Interviewer: What chemical problem does this site on the Actinomycetes cyclase pose?

Designer: It mixes nonpolar side chains with charged ones across helices and loops. A binder has to shield the greasy parts from water without stranding the polar groups beside them.

Interviewer: The target sequence is: MRRGSAVGSAGTSAGTSGAGSRTGSRTVIVARIAPGAEPDVARVFAESDRTDLPQQLGVTERSLYSLGDAYVHLVEFDRSAEEAMAVAVGLPGFRDVSAQLQPHISPYLATWRSPADAQARCFYTYRPGSGPEVLA

The starting 92-residue minibinder is: MRSPYFIFFALFKAQIRNLARNARRRNTPASRREVRRLYRVAMRNIRKYVDEGLPGTTEEKLELADVMYEQFRPFVDTVPREVADLKRRIRR

Backbone model:
């Protein structure tokens, strides 16, 4: 197999592109956080993460970061992000988390009319076994 | 008024676009079957969301329906009918 010779080894090199069907995935969400809201946001997720919701979605890791008014939410799944979100839309717990975040989290970009505006685009990834991968 | 569910709608629309794009690029029978399966799960759940009357502006919900139509039409022949039904439910 010589296709894609500009990227690393073939096979399981499905990095953080967010497209793998049965492979793990990573989603990065960027938004604005109200001043001093980090403890409140952490409490919302801590309460939710103690329920069955992470298991229902296949969450394997969640981390929340802030820098000034920027909010970054990294979540990893044991399945494709697309499958996790298709299930999540029907779960009351997921909708409850979304509602509880509303006072604290708002759109980062003034042009938030596109579905892609909150999700950061992964345009490059590297894994030692797979090598560099530039993503579209 | 600020959308109370902006993260939910933005994230879900992005995932729909990613799914459809990746299936078009791979263009295998397996990838197309997977898109059709995920469409069925997503549409069923979105209809429940709409029927339950949970908060979100009518405009946001209609925009989601438009993304569903645009992205899934190439994969599922019932999308025009099913999205039209979804829009009727949203406008109720």
């Amino acid at each position: 197999m010589r296709r894609g010779s500009a990227v690393g080894s073939a096979g399981t090199s499905a990095g953080t592109s967010g497209a793998g069907s049965r492979t793990g995935s990573r989603t990065v969400i960027v938004a604005r956080i109200a001043p001093g809201a980090e403890p409140d946001v952490a409490r919302v997720f801590a309460e939710s993460d103690r329920t069955d919701l992470p298991q229902q979605l296949g969450v394997t890791e969640r981390s929340l970061y802030s820098l000034g008014d920027a909010y970054v939410h990294l979540v990893e799944f044991d399945r494709s992000a697309e499958e996790a979100m298709a299930v999540a839309v029907g779960l009351p717990g997921f909708r409850d988390v979304s509602a509880q975040l509303q006072p604290h989290i708002s759109p980062y970009l003034a042009t938030w009319r596109s579905p892609a505006d909150a999700q950061a685009r992964c345009f490059y990834t590297y894994r030692p076994g797979s090598g560099p991968e530039v993503l579209a | 008024m600020r959308s109370p569910y902006f993260i939910f709608f933005a994230l879900f629309k992005a995932q729909i676009r990613n799914l459809a794009r990746n299936a078009r690029r791979r263009n295998t029978p397996a990838s197309r079957r997977e898109v059709r399966r995920l469409y069925r799960v997503a549409m069923r759940n979105i209809r429940k969301y709409v029927d339950e009357g949970l908060p979100g502006t009518t405009e946001e919900k209609l925009e989601l329906a438009d993304v569903m139509y645009e992205q899934f039409r190439p994969f599922v022949d019932t999308v025009p009918r099913e999205v039209a039904d979804l829009k009727r439910r949203i406008r109720r």

How should we read the comparisons?

Designer: All structures and binding effects here are model predictions, and experiments might show otherwise. Each mutant is compared with the working design, the best so far.

Interviewer: What is Tyr5Trp, in the binder's opening loop, likely to do to binding?

Designer: The starting design has no reliable placement on the target, so Tyr5's partners are unknown. The predicted effect is next to nothing. The larger ring leaves the placement uncertain, and tyrosine stays.

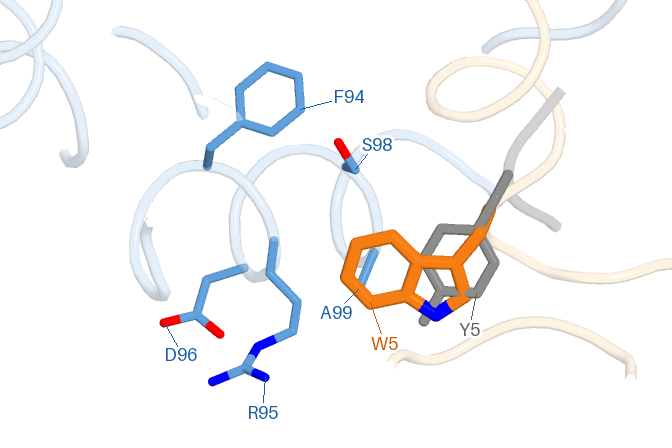
Tyr5Trp near target Phe94, Arg95 and Ala99, with the old side chain gray, the new one orange and target residues blue. Throughout, dashed lines are the polar contacts of just the one model drawn; a bond that most other predictions lack is treated as absent in the text.

Interviewer: Is Ala14Ile, in the binder's first helix, an upgrade?

Designer: No, a predicted downgrade. Neither version has dependable contacts, though a beta-branched residue may suit the helix less well than alanine.

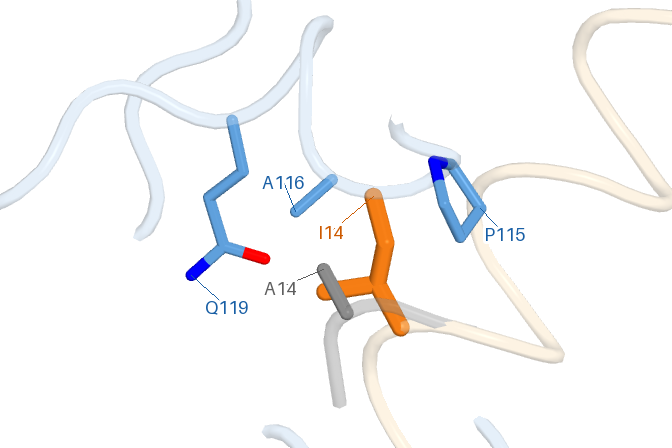
Ala14Ile near target Pro115, Ala116 and Gln119.

Interviewer: Is Ala14Gly likely to make the binder stickier?

Designer: No, predicted binding is about unchanged, and the placement stays unresolved. Glycine is also a poor helix former, so bulk may better explain the isoleucine result. Alanine stays.

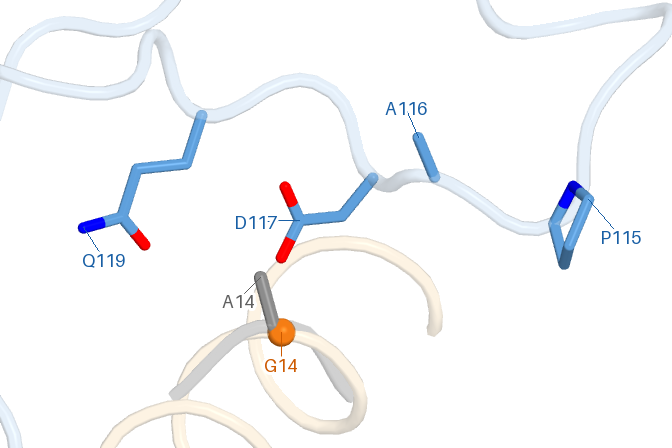
Ala14Gly near target Ala116, Asp117 and Gln119.

Interviewer: What are Lys13Gln and Leu19Asn, together in the first helix, likely to do?

Designer: They are predicted to diminish binding. One removes a charge and the other a helix-friendly nonpolar side chain, but there are no trustworthy contacts to show which matters.

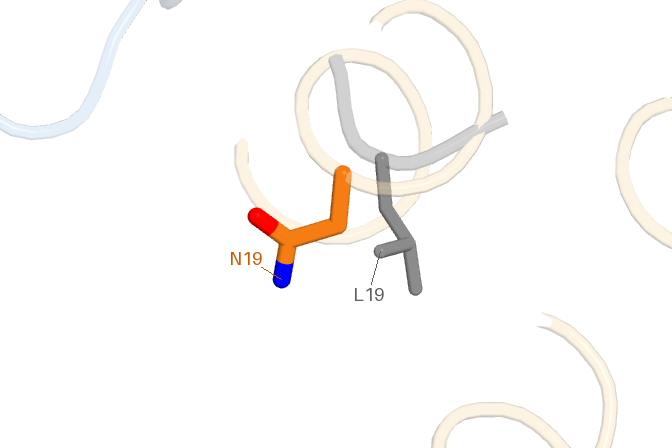
Leu19Asn, with the old binder laid onto the new pose and no target residue close enough to draw.

Interviewer: Is Asn45Leu, in the binder's second helix, an upgrade?

Designer: No, a computed downgrade. Leucine is similar in size but lacks the hydrogen-bonding amide. That loss may matter, though neither version docks clearly enough to tell.

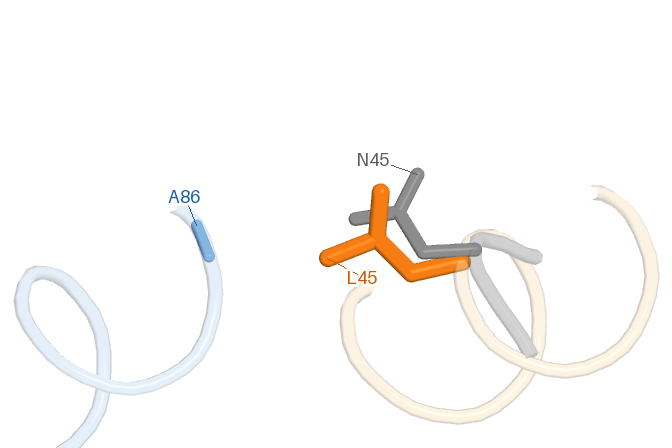
Asn45Leu near target Ala86, with the old binder laid onto the new pose.

Interviewer: Is Asn22His, in the first helix, likely to make it stickier?

Designer: No, expected binding is much the same. The binder still has no settled position, and the start remains the working design.

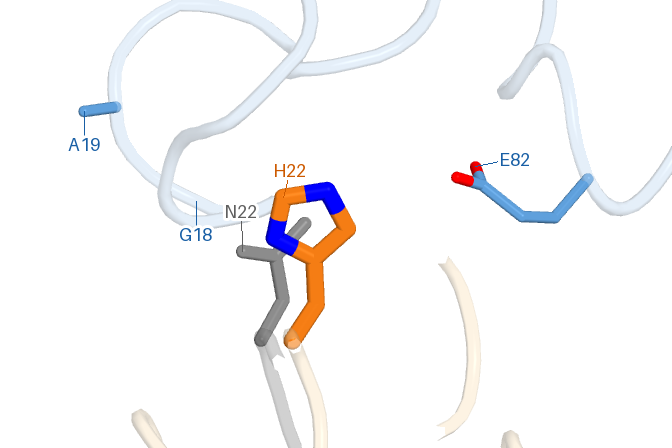
Asn22His near target Gly18, Ala19 and Glu82.

Interviewer: What are Phe6Trp and Gln15Ala, both in the first helix, likely to do to binding?

Designer: Enhance it, the predictions say, and this mutant becomes the working design. It now has a definite placement: Trp6 rests against target Ile105, Ser106 and Pro107, and Ala15 against target Glu82 and Met85. A broad ring may cover the loop while a small methyl lets the helices approach, but neither substitution can take the credit alone.

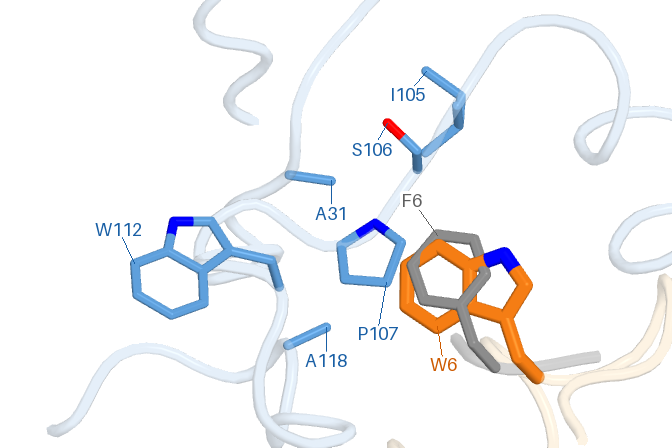
Phe6Trp near target Ile105, Ser106, Pro107 and Ala118.

Interviewer: Is Phe8Val with Leu54Lys an upgrade?

Designer: Phe8, in the first helix, contacts target Val89 and Phe94, while Leu54, in a loop, grazes target Arg95. The pair is a large predicted downgrade, and the placement becomes uncertain. Valine may leave a nonpolar gap, and lysine may repel the arginine.

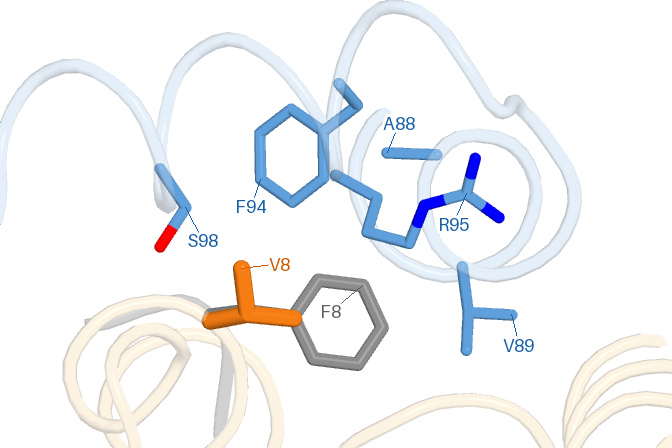
Phe8Val near target Val89, Phe94 and Arg95.

Interviewer: Are Arg2Gln and Phe12Arg likely to make the binder stickier?

Designer: Arg2, in the opening loop, touches target Pro107, and Phe12, in the first helix, covers target Met85 and Val89. The mutant is predicted to be far less sticky, with no dependable docking. Putting a charge on that greasy patch is a plausible cause, although the substitutions aren't separated.

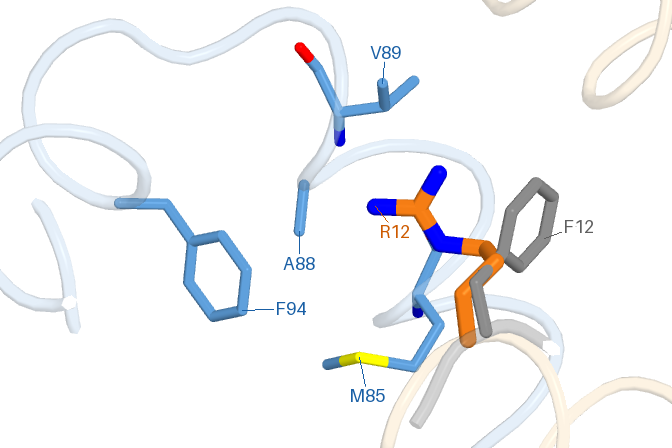
Phe12Arg near target Met85, Ala88, Val89 and Phe94.

Interviewer: What is Ala42Phe likely to do to binding?

Designer: Ala42, in the second helix, only brushes target Ala86. The substitution greatly enhances predicted binding and joins the working design. Phe42 lies against target Met85 and Ala86, probably filling space that alanine leaves empty. Binder Phe12 also gains target Ala88 and Phe94, while binder Phe8 loses target Val89.

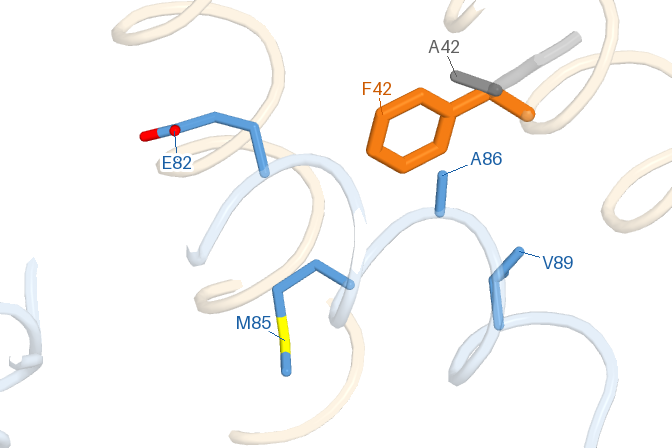
Ala42Phe near target Met85, Ala86 and Val89.

Interviewer: Is Ala15Tyr an upgrade?

Designer: Ala15 sits against target Glu82 and Met85, and replacing it is a predicted downgrade. Tyrosine keeps both, adds target Ala86 and hydrogen-bonds to the backbone of target Glu82. But the binder shifts. Despite gains elsewhere, its Trp6 loses target Ile105 and Ser106, and its Pro4 loses target Gln102. The local gains apparently don't repay the displacement.

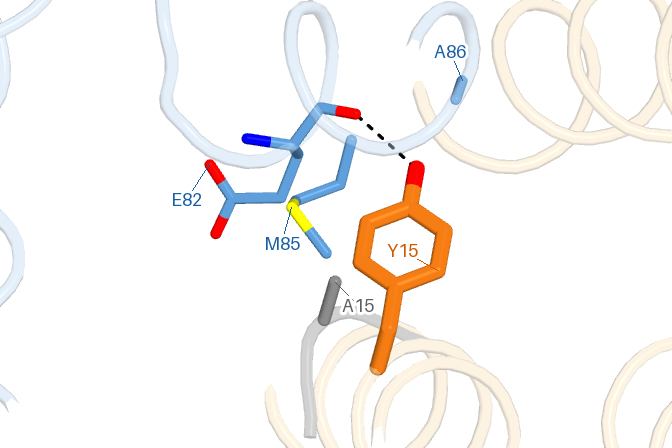
Ala15Tyr near target Glu82, Met85 and Ala86.

Interviewer: Is Leu38Arg likely to make it stickier?

Designer: Leu38, in the second helix, leans on target Glu82 and Glu83. With arginine, the binder is computed to be far less sticky and loses its defined placement. Nearby acids don't guarantee a salt bridge, and leucine may fit against their carbon stems in a way arginine cannot.

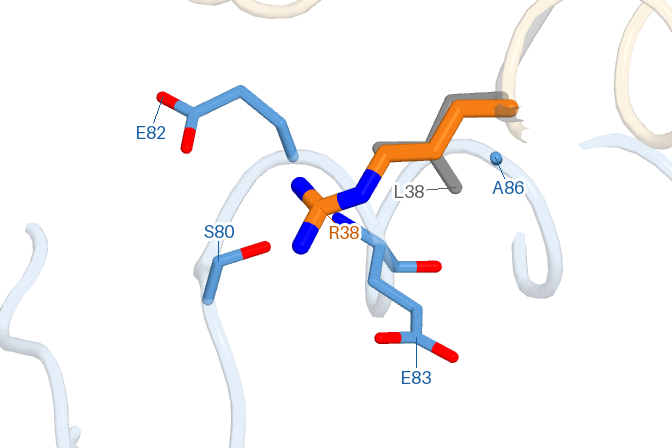
Leu38Arg near target Glu82, Glu83 and Ala86, with the mutant laid onto the earlier design's pose.

Interviewer: What are Arg37Lys and Asn45Phe, both in the second helix, likely to do?

Designer: Arg37 forms a salt bridge with target Glu83. Asn45 hydrogen-bonds to the backbone of target Ala86 and touches target Val89 and Gly90. Predicted binding diminishes sharply, and no clear placement survives. Lysine keeps the charge, whereas phenylalanine, like leucine earlier, removes the amide. That points toward position 45 without clearing Lys37.

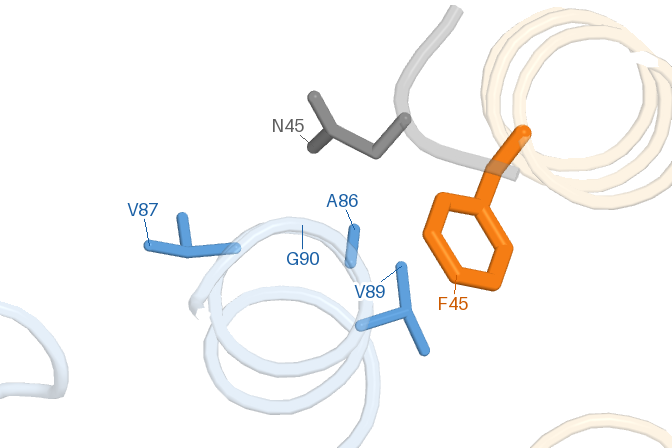
Asn45Phe near target Ala86, Val89 and Gly90.

Interviewer: Is Trp6Phe with Phe12Ile an upgrade?

Designer: Trp6 covers target Ile105 through Pro107, and Phe12 meets target Met85, Ala88, Val89 and Phe94. This is more of a predicted sidegrade, so the working design stands. Phe6 touches target Gln102 and Pro107, and Ile12 keeps target Met85 and Val89. Binder Phe8 and Tyr49 gain target Val89 and Arg95 respectively, which may compensate for the smaller side chains.

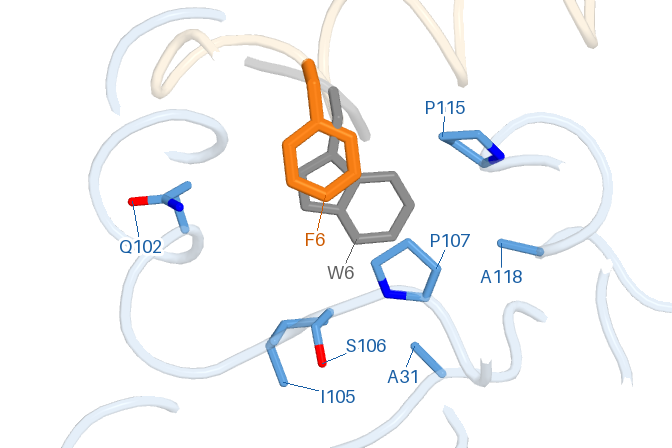
Trp6Phe near target Gln102, Ile105 and Pro107.

Interviewer: Is Arg24Ser likely to make the binder stickier?

Designer: Arg24, in the first helix, has no consistent partner on the target. Modelled binding is about unchanged. Serine finds no partner either, which probably explains the indifference, and arginine stays.

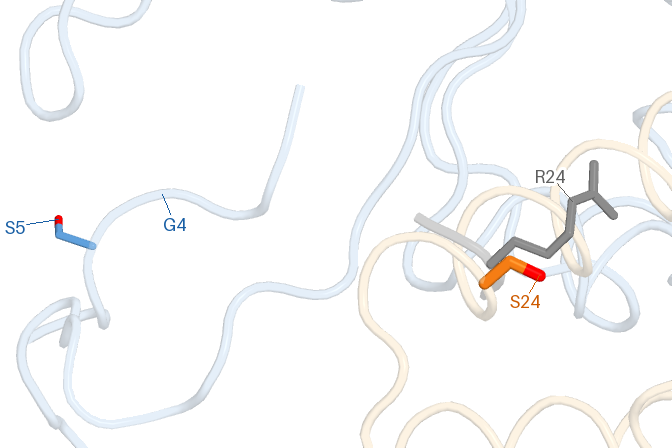
Arg24Ser near target Gly4 and Ser5.

Interviewer: What is Arg2Phe likely to do to binding?

Designer: Arg2 rests on target Pro107. The substitution is expected to enhance binding and is carried forward. Phe2 contacts target Ser106 as well as Pro107, and aromatic rings often stack well on proline, which may be the reason. Binder Phe42 also gains target Val89, and binder Tyr49 gains target Arg95.

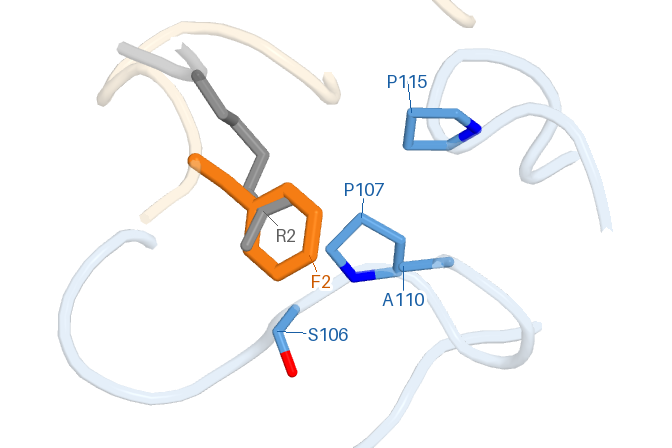
Arg2Phe near target Ser106, Pro107 and Ala110.

Interviewer: Is Asn45Asp an upgrade?

Designer: Asn45 has its hydrogen bond to the backbone of target Ala86, alongside target Val89 and Gly90. Aspartate is a predicted downgrade. It keeps the latter two contacts but loses the bond, and binder Ile46 loses target Val89. Charged aspartate cannot donate a hydrogen bond to a carbonyl, nor can leucine or phenylalanine side chains, so a need for a donor fits all three mutants.

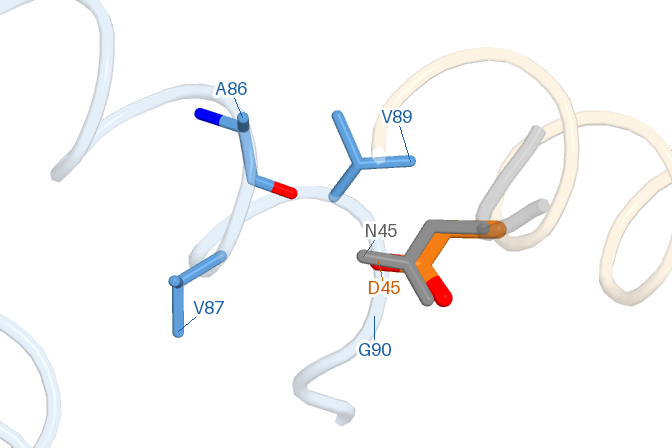
Asn45Asp near target Ala86, Val89 and Gly90.

Interviewer: Which design ranks best overall?

Designer: The one carrying Arg2Phe, Phe6Trp, Gln15Ala and Ala42Phe. It ranks far above the start and has a confidently predicted interface.

Its sequence is: MFSPYWIFFALFKAAIRNLARNARRRNTPASRREVRRLYRVFMRNIRKYVDEGLPGTTEEKLELADVMYEQFRPFVDTVPREVADLKRRIRR

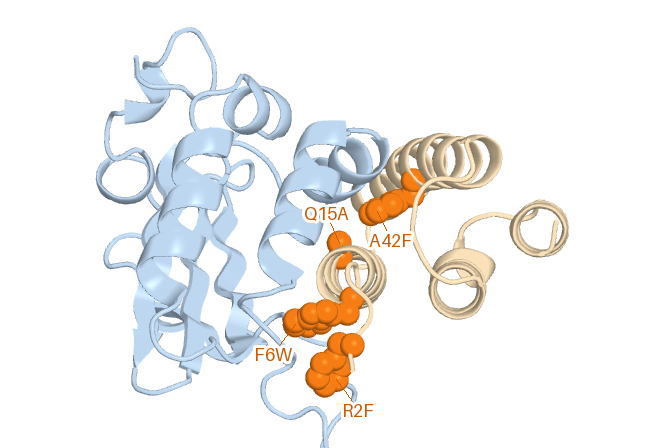
The final complex, with the target pale blue, the binder pale orange and side chains that differ from the start as orange spheres.

Interviewer: So what does this target want from a binder?

Designer: The predictions favor nonpolar cover over target Met85, Ala86, Val89 and Phe94, supplied by binder positions 8, 12 and 42. The evidence for a large ring is clearest at 42, while 12 appears to tolerate isoleucine. They also favor aromatics at binder positions 2 and 6, against the target loop around Pro107.

Around that core, they favor a small residue at binder position 15, leucine at 38 and asparagine at 45 to bond with the target backbone. Binder Arg37 pairs with target Glu83, though its contribution is never isolated. They argue against bulk at binder positions 14 and 15, against losing the donor at 45, and against charges in place of nonpolar contacts, even beside the target's acids.